# Side Chains at a Helix-Turn-Helix Interface

A tyrosine on a loop was the landmark of this site, lying beside a helix that mixed leucines with charged side chains. The target was a helix-turn-helix protein from Streptomyces, possibly one domain of it, and the starting design was a 75-residue minibinder. Every structure and outcome here came from a computer prediction, not from an experiment.

Target sequence: MGDQVWEDGDMRAEKPRSYVIEGQWPYAVLDEEAPVAAHYGQEVALRVAEAMKLRGLTQEALARRADLGQVTISRVLQGEVYPDLVTLAKLEQALRADVYPTGLYRVHE

Starting binder: SPEDEVTVEDMVELYRLLQPVYKRLAKRLGSKKAGKIAYAVYQKIYAEMEKMPPEDRKEYLEEVMALLREFLESN

Computed backbone of the complex, before any changes:
Amino acid sequence: MGDQVWEDGDMRAEKPRSYVIEGQWPYAVLDEEAPVAAHYGQEVALRVAEAMKLRGLTQEALARRADLGQVTISRVLQGEVYPDLVTLAKLEQALRADVYPTGLYRVHE
Amino acid sequence: SPEDEVTVEDMVELYRLLQPVYKRLAKRLGSKKAGKIAYAVYQKIYAEMEKMPPEDRKEYLEEVMALLREFLESN
Repeated sequence: MGDQVWEDGDMRAEKPRSYVIEGQWPYAVLDEEAPVAAHYGQEVALRVAEAMKLRGLTQEALARRADLGQVTISRVLQGEVYPDLVTLAKLEQALRADVYPTGLYRVHE
Repeated sequence: SPEDEVTVEDMVELYRLLQPVYKRLAKRLGSKKAGKIAYAVYQKIYAEMEKMPPEDRKEYLEEVMALLREFLESN
């Protein structure tokens, strides 16, 4: 069989939400085989969602405060991307809260 | 007072404690059933917390997390 399985799709990580086995992202249980990065994406989404709730912020308002696109906020919250460092920094400043999941690797040892 | 309020960090700690609880359950029950139980536990905790006055929520959450830690320390 020709091995023209071109791995463009195979080289990309599965988006964080794809590992959900039960519940509604980000309030969900992830597959046992989920990479630790998916758990990091989940906790980022959880932290952003909870901080927005406490401050009464919509995604649109958060996007304005953080100087991010509303689509960027939506993708982070919906587990469609792994947020990059720049996005995390802007979110932490706008929310005045820790968004990076410090120490999460210990939970998944 | 501010020290009595539930924070983002409190909710995150609850989620972090539920991960090893899920893993322990999955060893005995399989991933699917364990996932349903872990999610139901989270939903119950959240629902009970929302029913109480805000000033009581932190103590409740601390008591629940102590129970989860005790479960994890047992065999």

On the binder's first helix, Val8, Met11, Val12 and Tyr15 lay against the target helix, while Glu9 and Arg16 formed salt bridges with target Arg47 and Glu43. On its second helix, Tyr39 and Tyr42 met the target's loop tyrosine, Tyr27. Each mutant of the binder was compared with the parent sequence, meaning the best design up to that point.

## 1. Glu9Tyr + Tyr22Ile

In predicted binding, Glu9Tyr + Tyr22Ile was a step backward. Tyrosine could not replace the charge that paired Glu9 with target Arg47, and isoleucine offered less reach than the ring that had touched target Ile21 and Val29. The mutant could not be placed reliably, so both explanations were inferences.

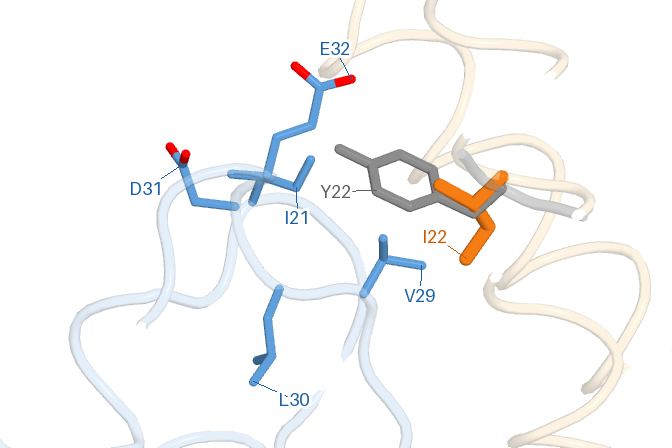
Tyr22Ile overlaid on the parent pose near target Ile21 and Val29, with the old side chain gray, the new one orange and target residues blue. The close-ups each come from a single predicted structure, whose polar contacts are dashed; only those that persist from model to model count as bonds in the text.

## 2. Tyr15Lys + Gly35Val

Tyr15Lys + Gly35Val greatly lowered the computed affinity. Tyr15 had rested on target Leu46, a nonpolar partner probably ill suited to lysine. Valine added bulk where Gly35 had grazed target Glu22 and Val29, although the new contacts were uncertain.

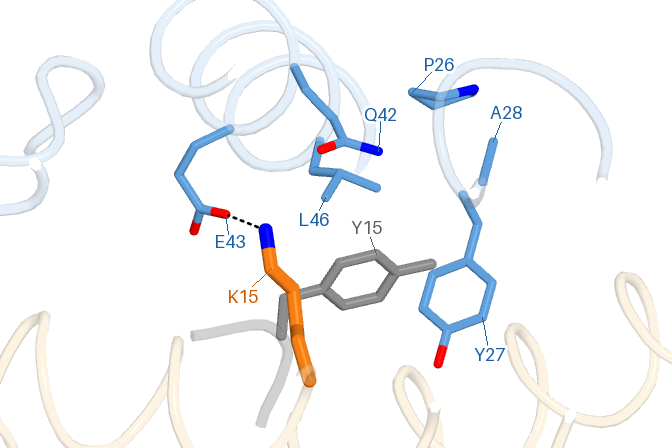
Tyr15Lys near target Tyr27, Gln42 and Leu46.

## 3. Ala38Phe + Tyr39Arg

Predicted affinity for Ala38Phe + Tyr39Arg went down. Ala38 had scarcely reached target Val29, while Tyr39 had lain against target Gly23 and Tyr27. Phenylalanine may have crowded this loop, but no dependable arrangement emerged to show it.

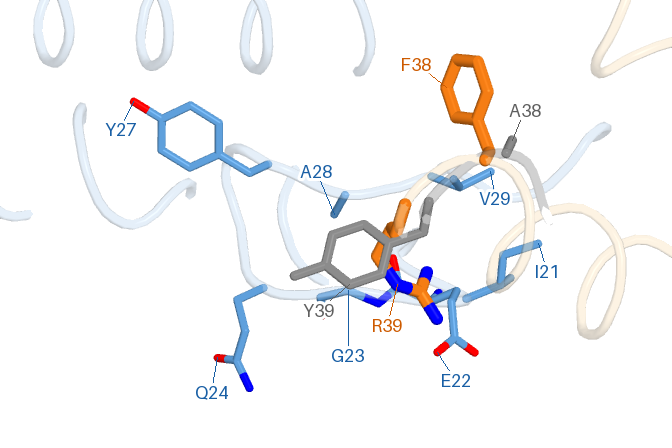
Ala38Phe + Tyr39Arg overlaid on the parent pose near target Gly23, Tyr27 and Val29.

## 4. Lys23Tyr + Tyr39Asn

Lys23Tyr + Tyr39Asn registered as a predicted loss of affinity. Lys23 had only brushed target Val107 and His108, and asparagine removed the ring that position 39 had presented to the target loop. With the mutant's placement unresolved, neither substitution could be singled out.

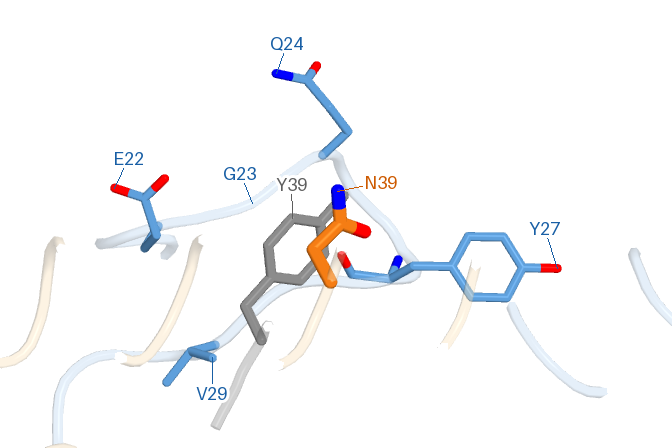
Tyr39Asn near target Gly23, Gln24 and Tyr27.

## 5. Arg16Lys + Ala26Gln

Modelled binding for Arg16Lys + Ala26Gln was weaker than for the parent sequence. Arg16 had engaged the target through the Glu43 salt bridge, a hydrogen bond to the Thr102 backbone, and packing against Leu104 and Val107. Lysine kept the charge but lacked the broad guanidinium group that perhaps served several partners at once. Ala26 had hardly touched target Glu32, and the new geometry remained unclear.

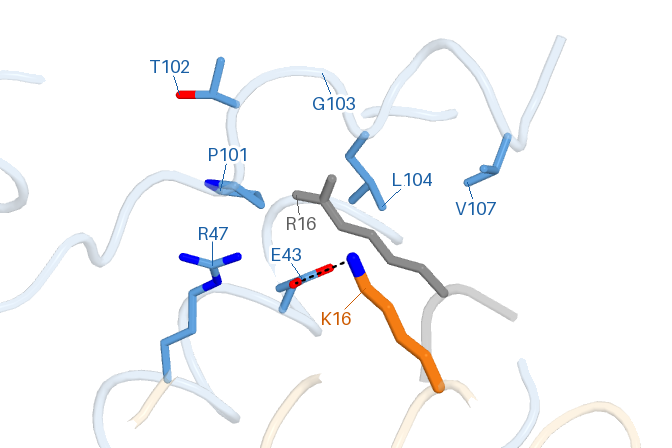
Arg16Lys near target Glu43, Thr102 and Leu104.

## 6. Glu9Asp + Arg16Gln

For predicted binding, Glu9Asp + Arg16Gln was a large setback. Aspartate shortened the reach toward target Arg47, and glutamine removed the charge facing target Glu43. Both salt bridges may therefore have suffered, though the mutant gave no trustworthy structure.

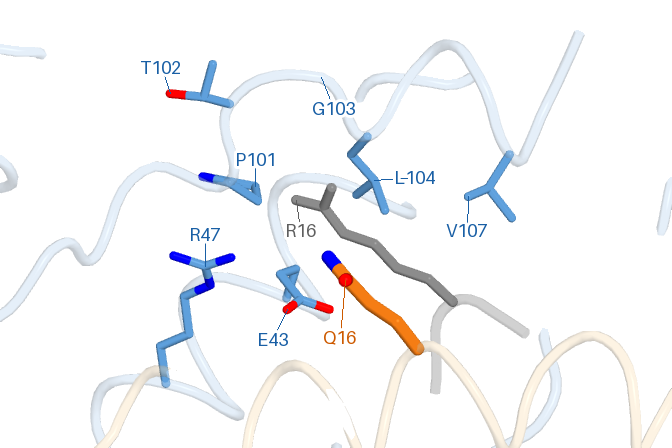
Arg16Gln near target Glu43, Arg47 and Thr102.

## 7. Ser31Arg + Glu50Tyr

With Ser31Arg + Glu50Tyr, expected affinity fell far below that of the parent sequence. Both binder positions were peripheral: Ser31 had skimmed target Ile21 and Glu32, and Glu50 had skimmed target Lys53. These faint contacts did not explain the loss, and the new ones could not be assigned.

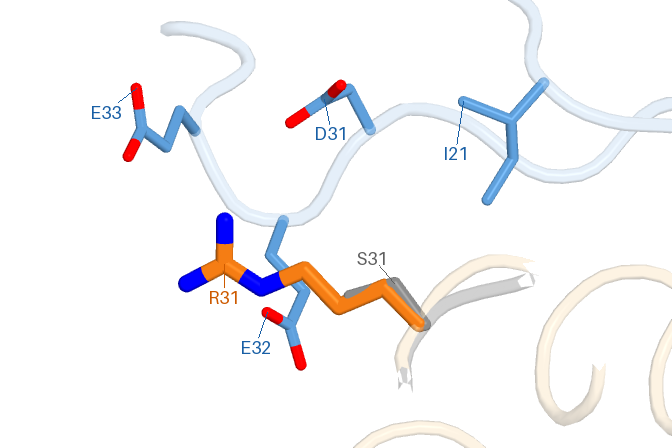
Ser31Arg overlaid on the parent pose near target Ile21 and Glu32.

## 8. Gln19Thr + Glu50Arg

Predicted affinity for Gln19Thr + Glu50Arg dropped steeply. Gln19 had leaned on target Val107, and threonine is shorter and less suited to a helix. Arginine at binder position 50 might also have repelled target Lys53, but the modelled complex was too uncertain to tell.

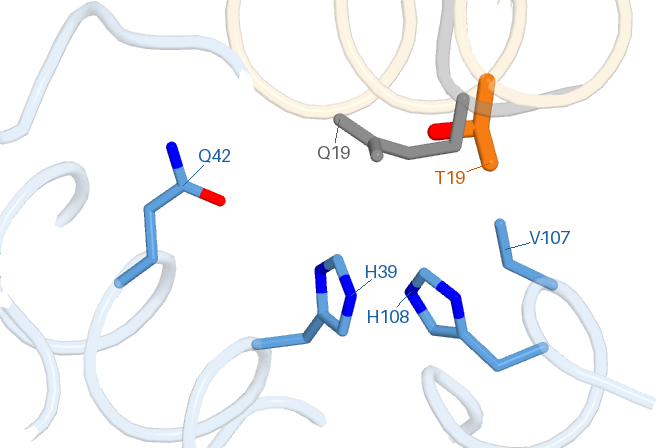
Gln19Thr overlaid on the parent pose near target Gln42 and Val107.

## 9. Gly35Asp + Tyr46Glu

Gly35Asp + Tyr46Glu came out as a computed loss of affinity. It removed the tyrosine that had hydrogen-bonded to target Lys53 and introduced an acid near target Glu22. Either could have been costly, and no clear binding mode was found.

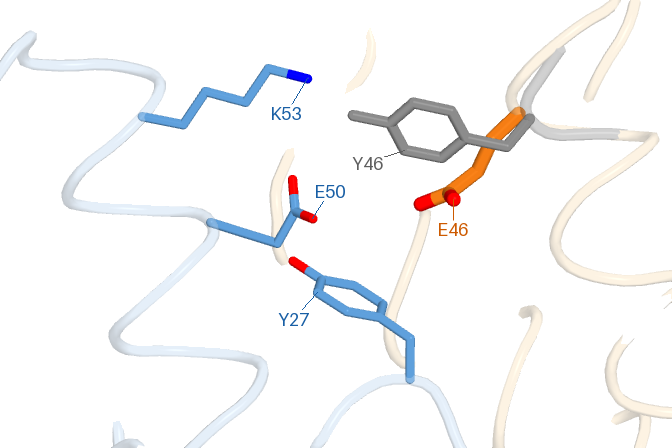
Tyr46Glu overlaid on the parent pose near target Tyr27, Glu50 and Lys53.

## 10. Arg16Ser + Tyr39His

Predicted binding for Arg16Ser + Tyr39His was much weaker. Serine had neither the length nor the charge to bridge to target Glu43, and histidine offered the target loop a smaller ring. The mutant's contacts could not be established, and the starting design remained the parent sequence.

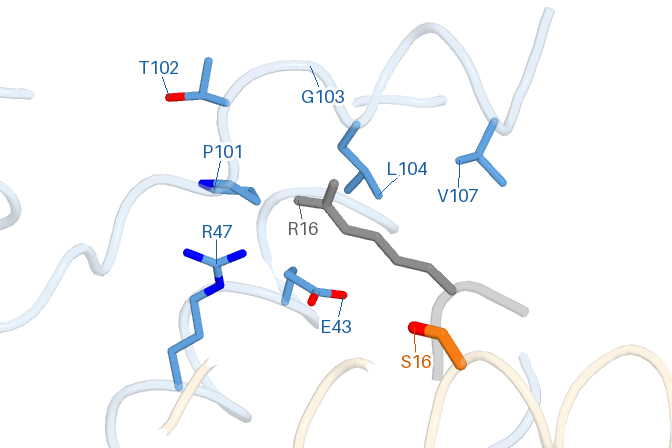
Arg16Ser near target Glu43, Leu104 and Val107.

## 11. Tyr15Phe + Tyr42Arg

In predicted binding, Tyr15Phe + Tyr42Arg was a large improvement, and it became the parent sequence. Where Tyr15 had packed only against target Leu46, Phe15 also reached target Tyr27 and Gln42. Losing the hydroxyl plausibly let the ring settle between loop and helix without burying a polar group.

Arg42 still lay against target Tyr27 and added a hydrogen bond to its backbone. Binder Tyr39 also gained a hydrogen bond to the target's Gln24 backbone and contact with Ala28. Because the substitutions arrived together, their contributions could not be separated.

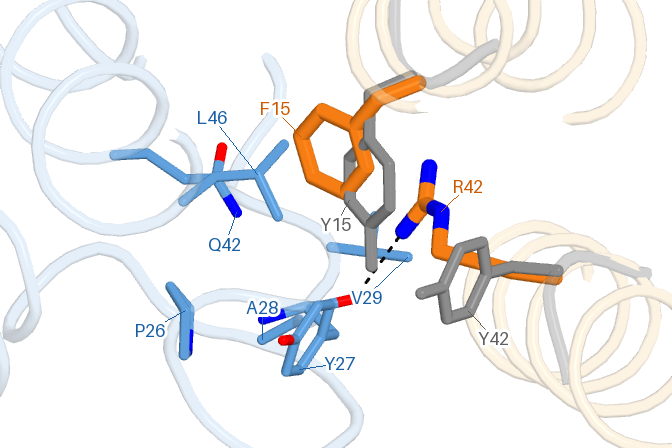
Tyr15Phe + Tyr42Arg near target Tyr27, Gln42 and Leu46.

## 12. Tyr22Arg + Lys44Ala

Tyr22Arg + Lys44Ala lowered the modelled affinity relative to the new parent sequence. There, Tyr22 had touched target Val29 and Glu32, whereas arginine kept only Val29, despite its positive charge. Position 44 made no lasting target contact in either form, so the lost ring was the likelier cause.

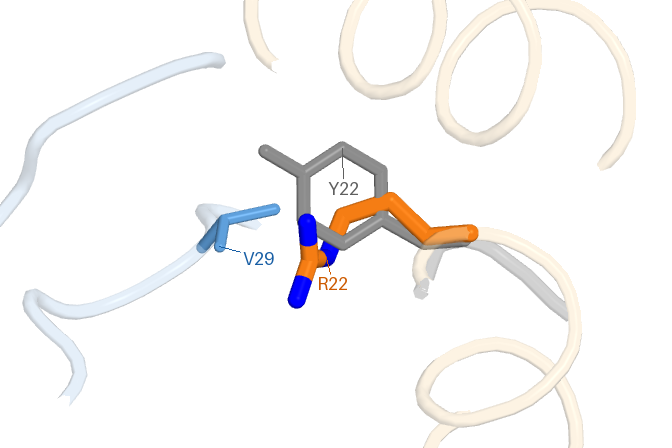
Tyr22Arg beside target Val29, with the parent binder overlaid on the new pose.

## 13. Ser31Arg + Tyr39Asp

Predicted affinity for Ser31Arg + Tyr39Asp went up, and both substitutions were carried forward. Yet Ser31's hydrogen bond to target Glu32 gave way to glancing contacts with target Ile21 and Glu22, and Asp39 retained none of the tyrosine's loop contacts.

Elsewhere, binder Phe15 gained packing against target Glu43, as did binder Tyr46 against target Glu50, while Val12 lost target Glu43 and Arg16 lost target Thr102 and Leu104. The binder may have settled more favorably, but the contacts did not clearly explain the gain. Ser31Arg had also appeared in a losing pair, suggesting that context mattered.

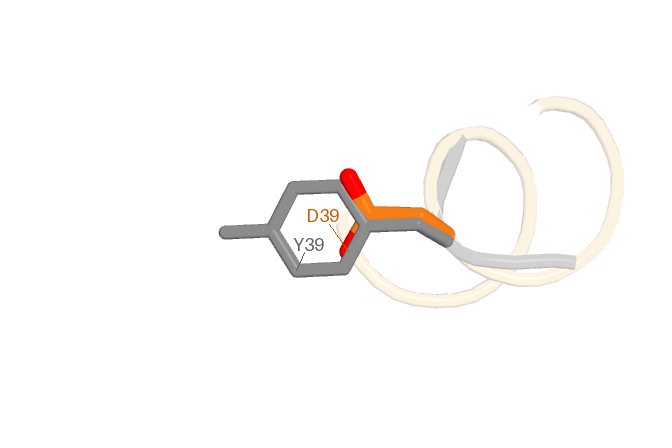
Tyr39Asp, with the parent binder overlaid on the new pose and no target residue near enough to draw.

## 14. Thr7Asp + Arg42Lys

Thr7Asp + Arg42Lys registered as a large predicted loss. Locally, little changed: position 7 still grazed target Leu54, and lysine still met target Tyr27. However, Phe15 lost its packing against target Glu43, and Tyr46 its packing against target Glu50. Arginine's flat guanidinium may have seated the binder better, although Asp7 could also have been responsible.

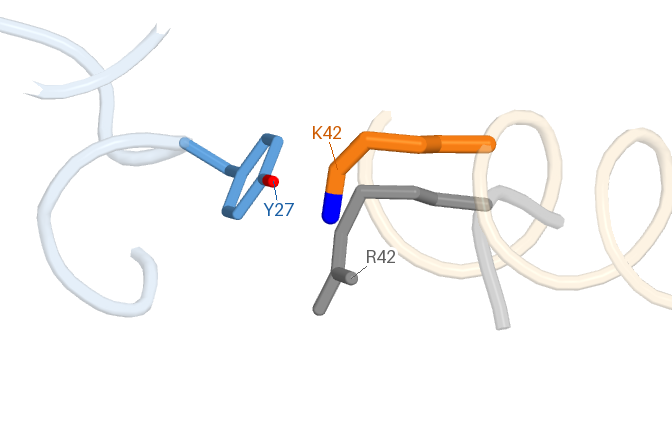
Arg42Lys beside target Tyr27.

## 15. Glu9Lys + Tyr22Ala

Computed binding for Glu9Lys + Tyr22Ala was far weaker than for the parent sequence. Reversing the charge removed the salt bridge to target Arg47, and alanine lost the ring's contacts with target Glu22 and Val29. Binder Phe15 and Tyr46 also lost packing. New contacts from Val12 to target Leu46 and from Arg31 to target Glu22 apparently could not compensate.

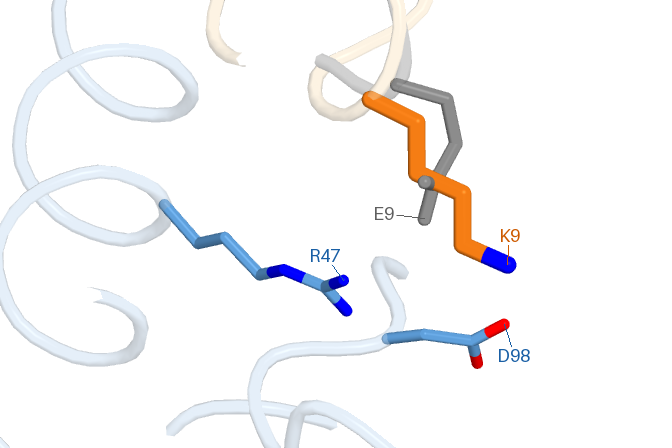
Glu9Lys near target Arg47 and Asp98.

## 16. Thr7Phe + Phe15Gln

In predicted binding, Thr7Phe + Phe15Gln was a long step backward. Phe7 found no steady partner where threonine had brushed target Leu54. Gln15 kept target Gln42 and Leu46 and hydrogen-bonded to the Ala28 backbone, but lost Tyr27 and Glu43. The binder shifted, gaining contacts through Val12 and Arg16 while losing others through Val8, Met11 and Tyr46. A polar bond seemed a poor exchange for aromatic packing, though neither substitution was tested alone.

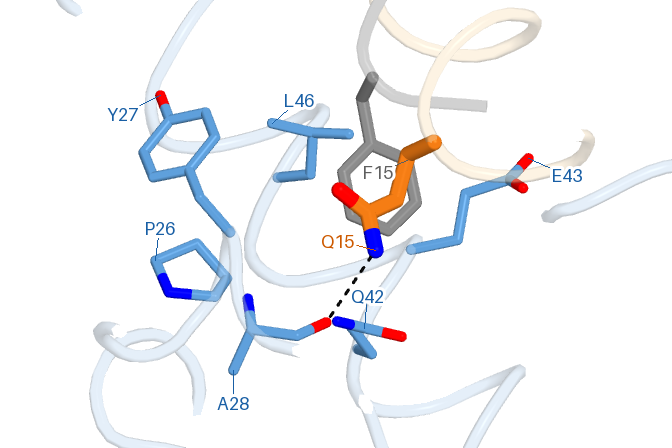
Phe15Gln near target Tyr27, Ala28 and Leu46.

## What the predictions favored

The best design was mutant 13, which carried Tyr15Phe + Ser31Arg + Tyr39Asp + Tyr42Arg. Its interface was modelled with confidence, and it was predicted to bind far better than the starting design.

Final binder: SPEDEVTVEDMVELFRLLQPVYKRLAKRLGRKKAGKIADAVRQKIYAEMEKMPPEDRKEYLEEVMALLREFLESN

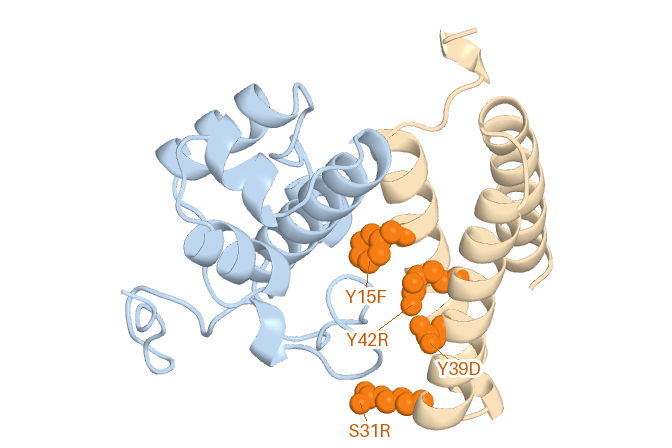
The whole final complex, with the target pale blue, the binder pale orange and side chains that differ from the start as orange spheres.

On the binder's first helix, the predictions favored a nonpolar ring at position 15, between target Tyr27 and Leu46, supported by hydrophobic Val8, Met11 and Val12. They also favored glutamate at 9 and arginine at 16, opposite target Arg47 and Glu43. Gln19 supplied a hydrogen bond to the target's Ala28 backbone, and Tyr22 a ring against target Glu22 and Val29.

On the second helix, the favored arrangement had Arg42 against target Tyr27 and Tyr46 bonded to target Glu50, while position 39 needed no ring in the final setting. Since every substitution came in a pair, the cautions remained inferences: avoid polar replacements for the ring at 15, disruption of either salt bridge, loss of the tyrosines at 22 and 46, and lysine as a stand-in for arginine at 16 or 42.